An arginine on a strand of the rhodanese-related sulfurtransferase from Bradyrhizobium sp. STM 3843 marked the binding site, placing a long, charged side chain beside a patch of isoleucines and alanines. A minibinder of 69 residues was edited against this surface. All structures and effects on binding were computed rather than measured, and may be mistaken.

Target sequence: MSDTKEAAIRDGSEQQMDHLTWLTRWYASQCNGSWEHQNGVKLDTLDNPGWILTINLEETDLENRQFEPQRNGTKSQAYDPTKVTSWWICRVEKKKFIAACGPSDLPEIVSIFRNWVDQANREKSTRDAD

Starting binder: QQKSPEELEQEAIEFLGELADDPGFRAWIRDFLRNGGSEKDANFAMLTEEEKEKLLELREKVKEYEASQ

Co-folded model of the target and the binder:
């Protein structure tokens, strides 16, 4: 059991926030009484097996931001529980972040979205400081 | 007149554009149209609603062609 992770979290570094907590805060920050009526986050399972995560980007700071598609591993064509490997595909299409992944890879696709958002925020802070 | 399964596959490839440049995805398209497949498969689930509707339409036409043979 890692005692140092608990201590780092209590020291208040948002850089160490777990991805699920981060995603819930990102979603809450988009809610304004209007956006969440047409937009949101969808999470579902796939029969490859895997997960699919869809995030609406319309009316967010990411709406027109470029995303370099990311791909790792190979989607299972036929399920074999003895040979499950990591895989993911992430892209932006028609103002949606759309990502699919293997059964154990959900944290990875959330981290990919998070890193993209964090990069956008760093770039905005630099411009505003000018 | 009825389009053959090969013509319907080509129609799907042309409609999907750059997505269909990947040979693995092309193989999946052929299998989906000819043999069916799960709409919860990642290749299908990641498509836009318009793309999903198009592939389902083409799959029905393949079924109709095969039933008429």
């Amino acid at each position: 059991m890692s005692d140092t992770k608990e201590a780092a979290i209590r020291d208040g570094s948002e850089q160490q926030m777990d991805h699920l907590t981060w995603l819930t805060r990102w979603y809450a920050s988009q809610c304004n009484g209007s956006w969440e009526h047409q937009n949101g986050v969808k999470l579902d399972t796939l029969d490859n097996p895997g997960w699919i995560l869809t995030i609406n980007l319309e009316e967010t700071d990411l709406e027109n931001r470029q995303f370099e598609p990311q791909r790792n591993g190979t989607k299972s064509q036929a399920y074999d529980p003895t040979k499950v490997t990591s895989w993911w595909i992430c892209r932006v299409e028609k103002k949606k972040f759309i990502a699919a992944c293997g059964p154990s890879d959900l944290p990875e696709i959330v981290s990919i979205f998070r890193n993209w958002v964090d990069q956008a925020n760093r770039e905005k802070s630099t411009r505003d400081a000018d | 007149q009825q389009k053959s399964p090969e013509e319907l596959e080509q129609e799907a490839i042309e409609f999907l554009g750059e997505l269909a440049d990947d040979p693995g995805f092309r193989a999946w398209i052929r299998d989906f149209l000819r043999n069916g497949g799960s709409e919860k498969d990642a290749n299908f689930a990641m498509l836009t609603e318009e793309e999903k509707e198009k592939l389902l339409e083409l799959r029905e036409k393949v079924k109709e062609y095969e039933a008429s043979q």

In the starting model, binder L19 rested against that arginine, R91. Binder M46, on helix 3, lay across target I89, R91, I98, A99 and A100. The binder loop carrying S38, K40 and D41 ran along target residues D44 to N48, while binder T48 and E50 met the target around K94. This design was the first running best.

## Step 1: S38N/D41Q

Under S38N/D41Q, predicted binding to the target was worse. Binder S38 had hydrogen bonded to target D47, and binder D41 to target D47 and N48. The longer amides only grazed these residues. The binder shifted toward target S76 and Q77, and its M46 lost contact with target I89 and I98. Removing the like-charge pairing with target D47 apparently did not repay these losses.

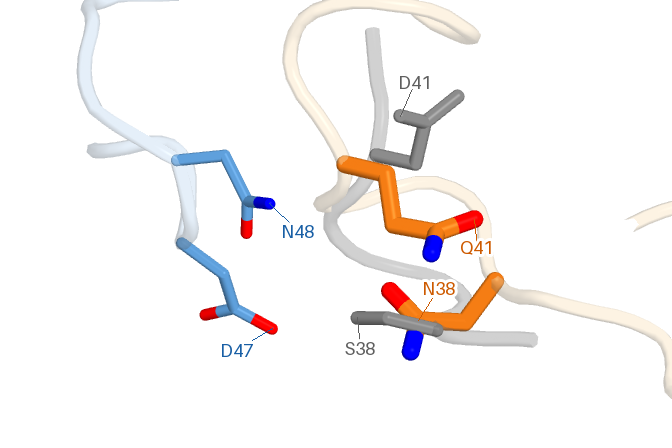
Binder edits S38N/D41Q beside target D47 and N48, with old side chains gray, new ones orange and target residues blue. These views use one predicted model apiece and draw its polar contacts as dashes; the text follows the consensus of the predictions, so the two can differ.

## Step 2: S38F

The binder bearing S38F was predicted to underperform the running best. The phenyl ring lay against target D47 but could not replace the serine's hydrogen bond. The pose moved, breaking the bond from binder K40 to the backbone of target T45 and the salt bridge from binder E50 to target K94. A small hydroxyl probably suited the carboxylate better.

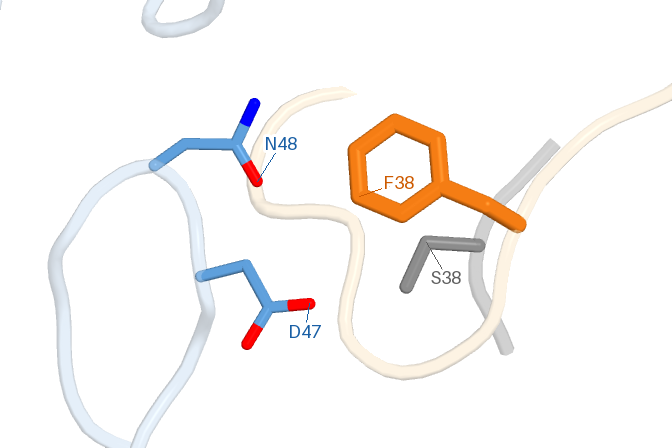
Binder edit S38F with target D47 and N48.

## Step 3: D41L/M46Q

The D41L/M46Q variant was modelled as a far worse binder than the running best. It could not be placed reliably, so its contacts were unknown. Leucine lacked the polar group that binder D41 had offered target N48, and glutamine brought an amide to a position facing mostly hydrocarbon. Either edit could have been responsible.

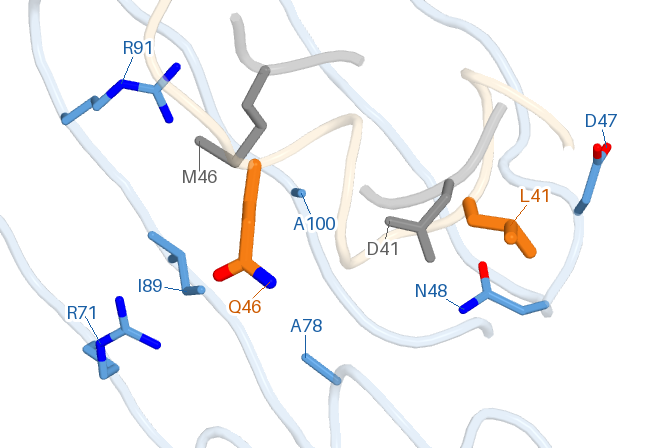
Binder edits D41L/M46Q with target residues including D47, N48, I89 and R91.

## Step 4: L19E/A45L

The computed affinity of L19E/A45L, set against the running best, came out behind. Binder position 19 exchanged its contact with target R91 for a salt bridge to target K75. On helix 3, binder A45 had just brushed target L46 and I52, whereas leucine pressed against I52. Binder L47 gained a backbone hydrogen bond with target R91, but binder E50 lost its bridge to target K94. The new contacts evidently did not cover the cost.

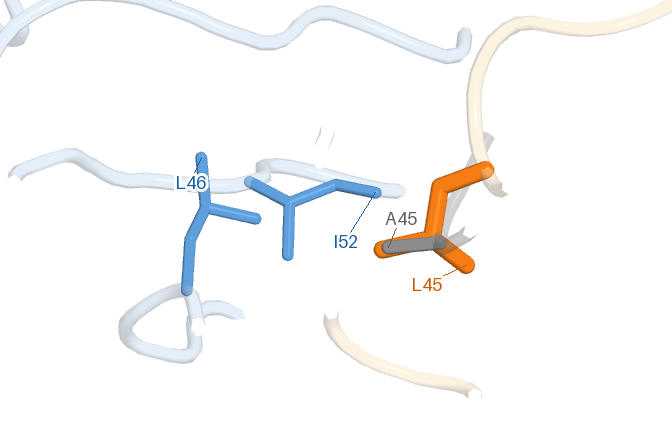
Binder edit A45L with target L46 and I52.

## Step 5: A42T

The modelled interaction between the target and the A42T variant suffered. Threonine kept the alanine's backbone hydrogen bond to target N48 and its contact with target W87, adding a further bond to N48 and contacts with target L46 and K75. Binder K40, however, lost its bond to the backbone of target T45. The branched side chain may have nudged the neighbouring binder loop out of register.

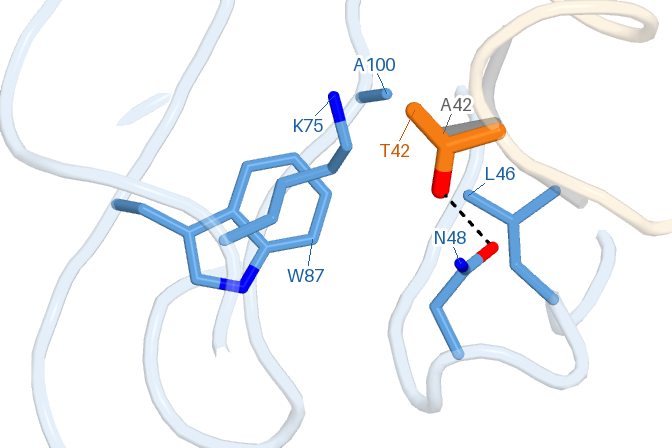
Binder edit A42T with target L46, N48, K75, W87 and A100.

## Step 6: M46L/L47N

M46L/L47N on the binder sent predicted binding far below the running best. No trustworthy arrangement of the complex emerged. Binder position 46 stayed hydrophobic but became branched, while binder L47, which had only skimmed target R91, became polar. Without new contacts to inspect, the loss could not be assigned to either edit.

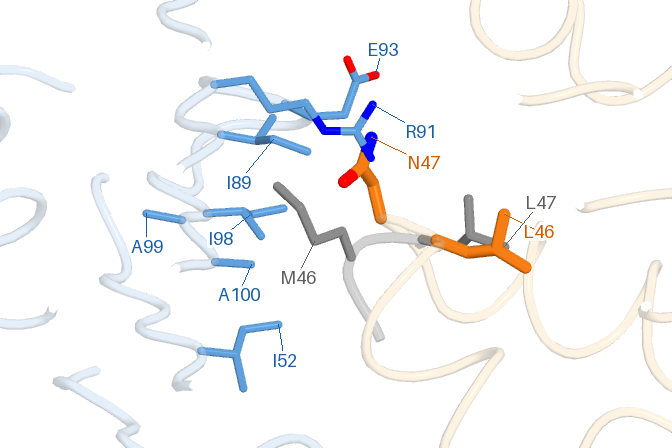
The M46L/L47N variant laid onto the earlier pose, with target residues including I89, R91, E93 and I98.

## Step 7: N43L/L47D

Under N43L/L47D, binding was expected to be far worse, and the binder's placement was uncertain. Leucine could not supply the side-chain hydrogen bond that binder N43 offered target K75. Aspartate put a charge at a formerly hydrophobic position with little target contact, so an effect on the binder's own loop was also conceivable.

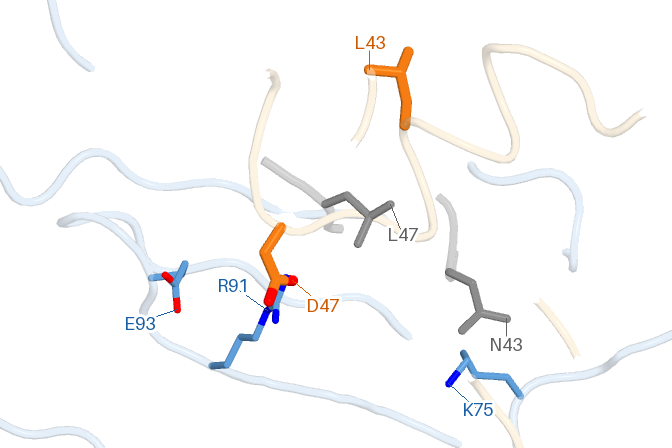
The N43L/L47D variant laid onto the earlier pose, with target K75, R91 and E93.

## Step 8: K40E/M46Q

The binder bearing K40E/M46Q fell far short of the running best in the prediction, which gave no dependable pose. Binder K40 had formed a salt bridge with target D44 and lain against target D47, so glutamate would have faced like charges. M46Q again made a hydrophobic contact polar, although its separate cost remained unknown.

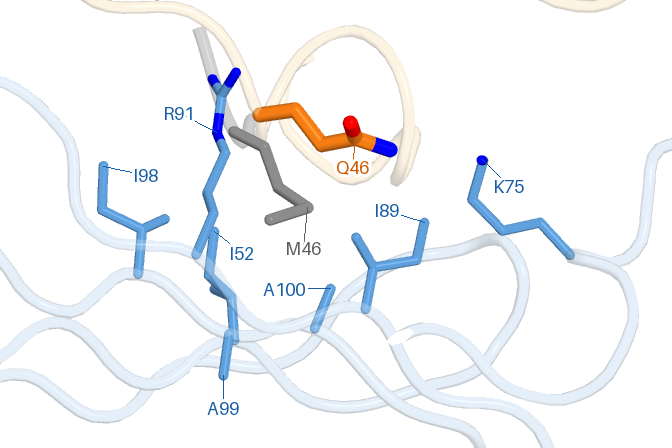
Binder edit M46Q, laid onto the earlier pose, with target residues including I52, I89, R91 and I98.

## Step 9: L47D/E50K

The L47D/E50K variant was predicted to be a far worse binder than the running best, and its position on the target was unresolved. Reversing the charge of binder E50, on helix 4, would have turned attraction to target K94 into repulsion. L47D may also have contributed, since every variant with a polar residue there had fared badly, though always alongside another edit.

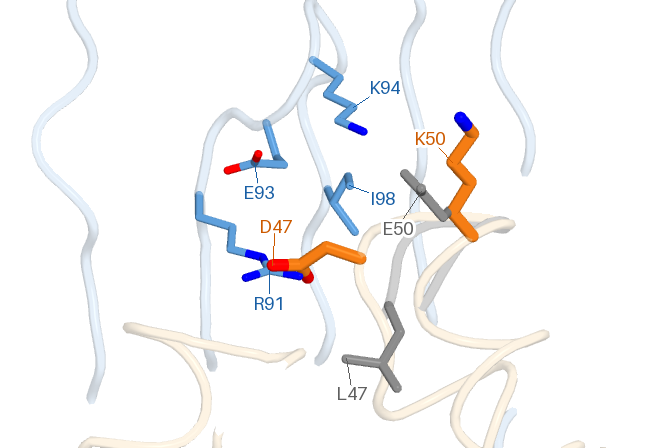
The L47D/E50K variant laid onto the earlier pose, with target R91, E93, K94 and I98.

## Step 10: D41P

The computed affinity of D41P came out far behind the running best, with no reliable model of the complex. Binder D41 had made a backbone hydrogen bond with target D47 and also bonded to target N48. Proline has no backbone amide hydrogen and restricts the chain's angles, so it probably distorted the loop that followed this edge of the target.

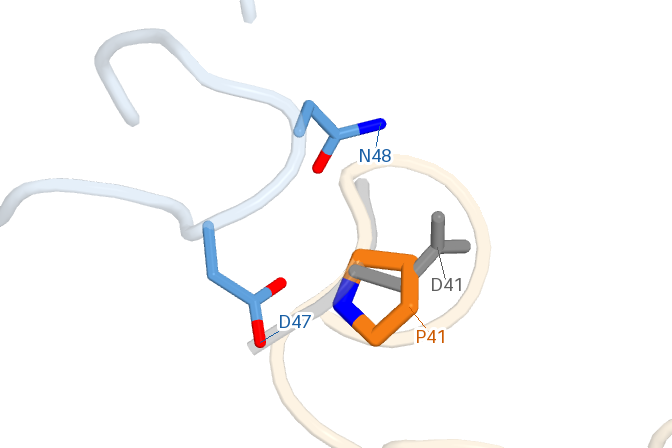
Binder edit D41P with target D47 and N48.

## Step 11: D41P/E50V

The predicted interaction between the target and the D41P/E50V variant suffered heavily, and again no pose could be trusted. Valine could not maintain the salt bridge from binder E50 to target K94. Because proline alone had already produced a large loss, this step revealed little about the value of that bridge.

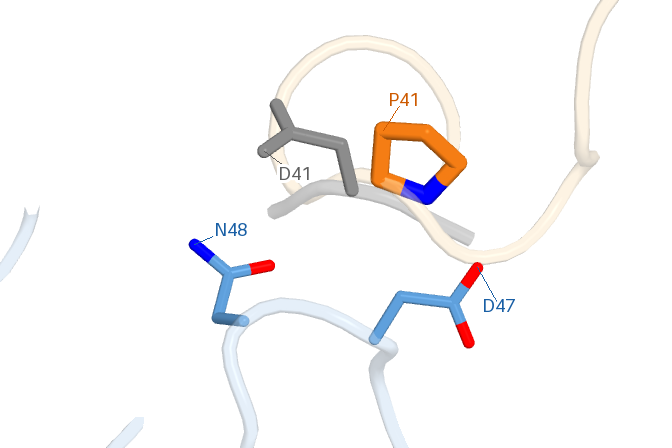
The D41P edit of the D41P/E50V binder, with target D47 and N48.

## Step 12: L19E/N43L

L19E/N43L on the binder brought modelled binding sharply down from the running best. Binder E19 formed salt bridges with target R71 and K75 in place of the contact with R91. Binder L43 leaned on target K75 and Y79 without the former hydrogen bond. The binder shifted, its W28 reaching target Y79 and its K40 releasing target T45. The new contacts may have drawn it into a poorer overall fit.

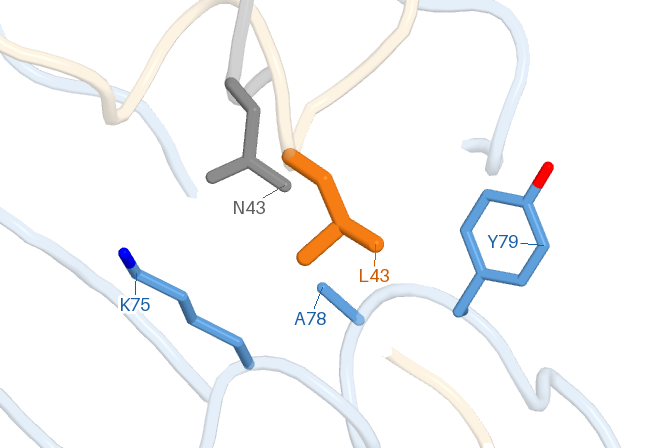
Binder edit N43L with target K75, A78 and Y79.

## Step 13: S38A/D41P

Under S38A/D41P, predicted binding was far worse, and the binder found no well-defined seat. Alanine removed the hydroxyl that had bonded to target D47, while proline constrained the same loop. D41P had been enough for such a loss in step 10, leaving the effect of S38A unclear.

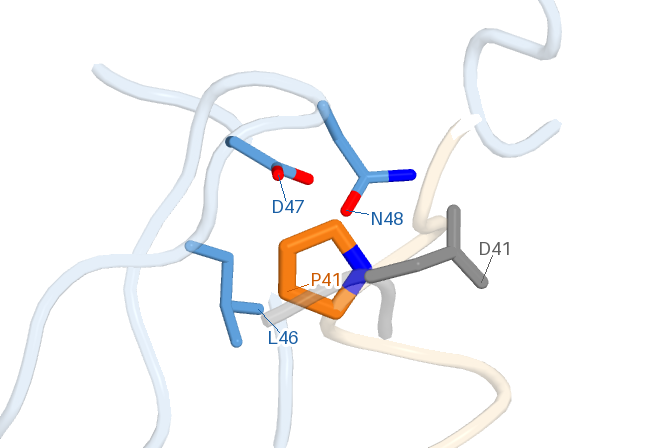
Binder edit D41P, laid onto the earlier pose, with target L46, D47 and N48.

## Step 14: A45L

The binder bearing A45L alone was computed to underperform the running best by a wide margin. Leucine reached target I52, and the only contact lost was the like-charge approach of binder D41 to target D47. The contacts therefore did not explain the result, or why the loss had been milder alongside L19E. Crowding beneath helix 3 was one possible cause of the decline.

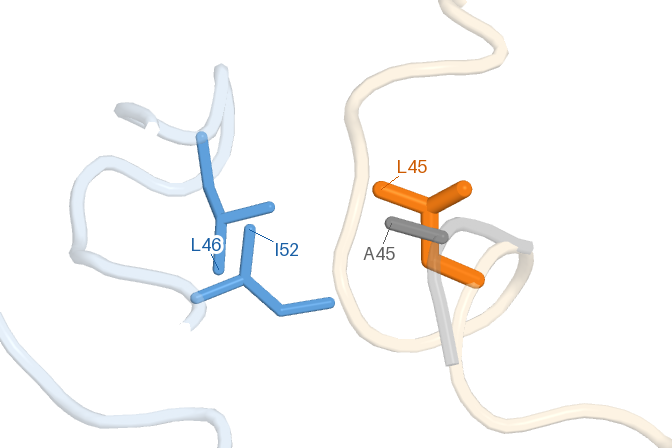
The single binder edit A45L with target L46 and I52.

## Step 15: A45I

The A45I variant was modelled as a far worse binder than the running best. Isoleucine met target L46 and I52, and binder S38 drew against target D47, but binder E50 lost its bridge to target K94. Together with A45L, this suggested that binder position 45 had little room beyond a methyl group, even though it faced hydrophobic residues.

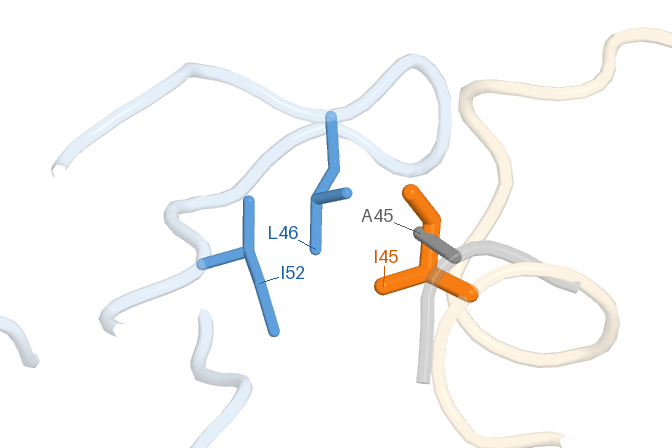
Binder edit A45I with target L46 and I52.

## Step 16: N43Y/M46L

The predicted affinity of N43Y/M46L, set against the running best, came out ahead. Tyrosine replaced the hydrogen bond to target K75 with packing against that lysine. Binder L46 retained the contacts with target I89, I98, A99 and A100 and the backbone bond to R91, though it no longer lay against the arginine. Binder A45 now met target I52 without having grown, suggesting that helix 3 sat more snugly.

Neither edit could be credited alone, but leucine was evidently acceptable at binder position 46 in this setting, which cast suspicion on L47N in step 6. Both edits were carried forward as the new running best.

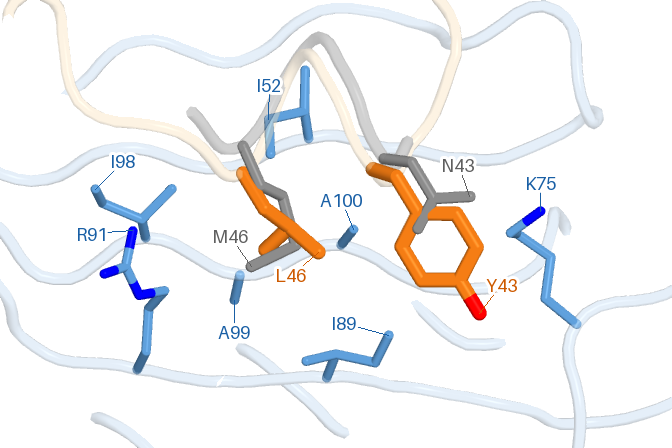
Binder edits N43Y/M46L with target residues including I52, K75, I89, R91 and I98.

## Step 17: L19F

The modelled interaction with the target benefited from L19F. Like leucine before it, phenylalanine rested against target R91, so the gain did not come with a new partner. A flat aromatic ring can cover an arginine more broadly and attract its positive charge, which offered a plausible explanation. L19F joined N43Y/M46L in the running best.

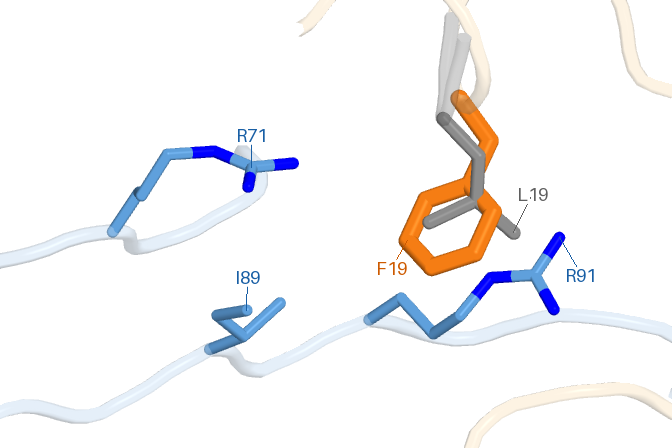
Binder edit L19F with target R71, I89 and R91.

## Step 18: F19Q

F19Q on the binder took predicted binding far below the running best. Glutamine made only glancing contact with target R91, where the ring had lain against it. This supported the inference that the arginine was best matched by a substantial nonpolar surface at this position, and binder F19 was retained.

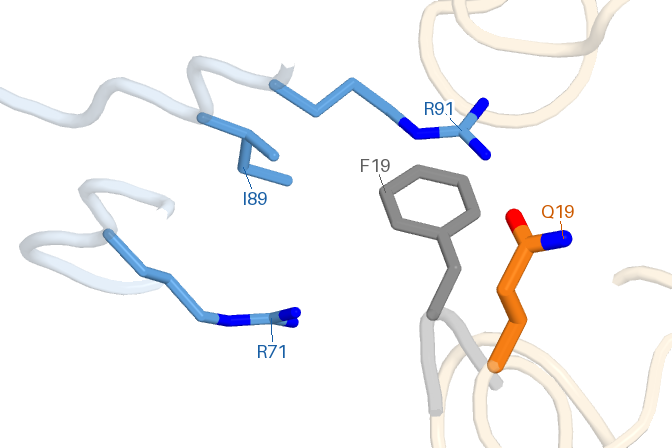
Binder edit F19Q with target R71, I89 and R91.

## Step 19: D41T

Under D41T, computed binding was far worse. In the running best, binder D41 only brushed target L46 and N48, and threonine's contacts were similarly faint. Yet the pose shifted: binder F19 left target R91 for K75, binder K40 stopped resting on target D47, and binder L46 lost target I98. New contacts from binder Y43 to target Y79 and binder L47 to target R91 did not compensate. Aspartate may have mattered chiefly by shaping its own loop.

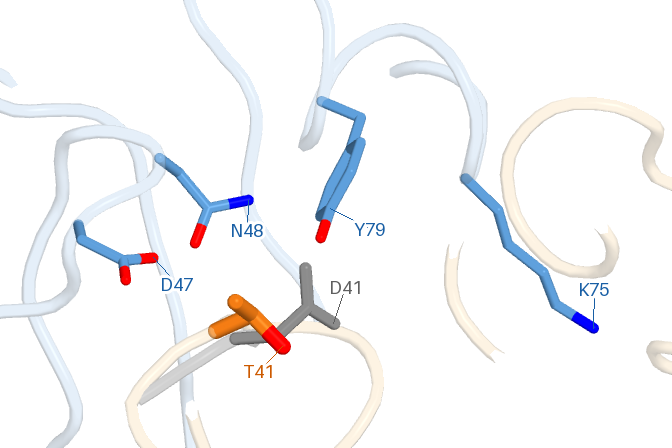
Binder edit D41T with target D47, N48, K75 and Y79.

## The resulting design

The best design overall was that of step 17, carrying L19F/N43Y/M46L, and it was predicted to bind far better than the start.

Final binder: QQKSPEELEQEAIEFLGEFADDPGFRAWIRDFLRNGGSEKDAYFALLTEEEKEKLLELREKVKEYEASQ

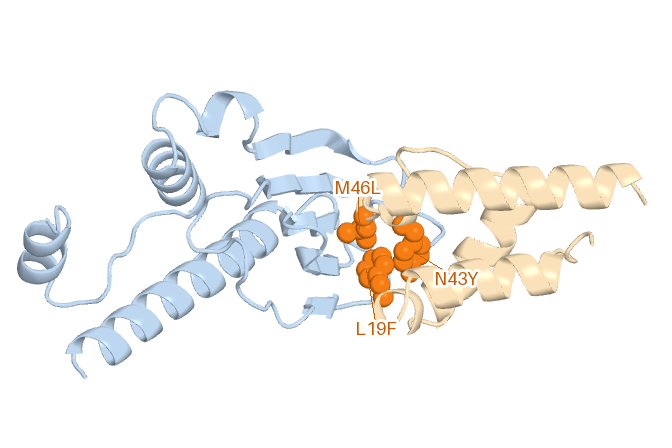
The whole final complex, with the target pale blue, the binder pale orange and the side chains that differ from the start as orange spheres.

Its confidently modelled interface centred on helix 3. Binder L46 covered target I52, I89, I98, A99 and A100, and binder Y43 now lay against target I89. Binder A42 and A45 met target W87 and I52, respectively. Around this centre, binder F19 rested on target R91, and binder D22, E50 and E51 formed salt bridges with target R71, K94 and R91, in that order.

The predictions favored a binder with an aromatic ring at position 19, a hydrophobic leucine at 46 together with tyrosine at 43, and small alanines at 42 and 45. Along the target's acidic edge, they favored keeping the binder's loop intact, with a hydroxyl at 38, a positive charge at 40 and aspartate at 41. The case for binder K40, as for L47 and E50, rested on contacts and paired edits only. They disfavored extra bulk at 38, 42 or 45, replacement of D41, and polar residues at 19, as well as variants that made 46 or 47 polar or reversed the charge at 40 or 50.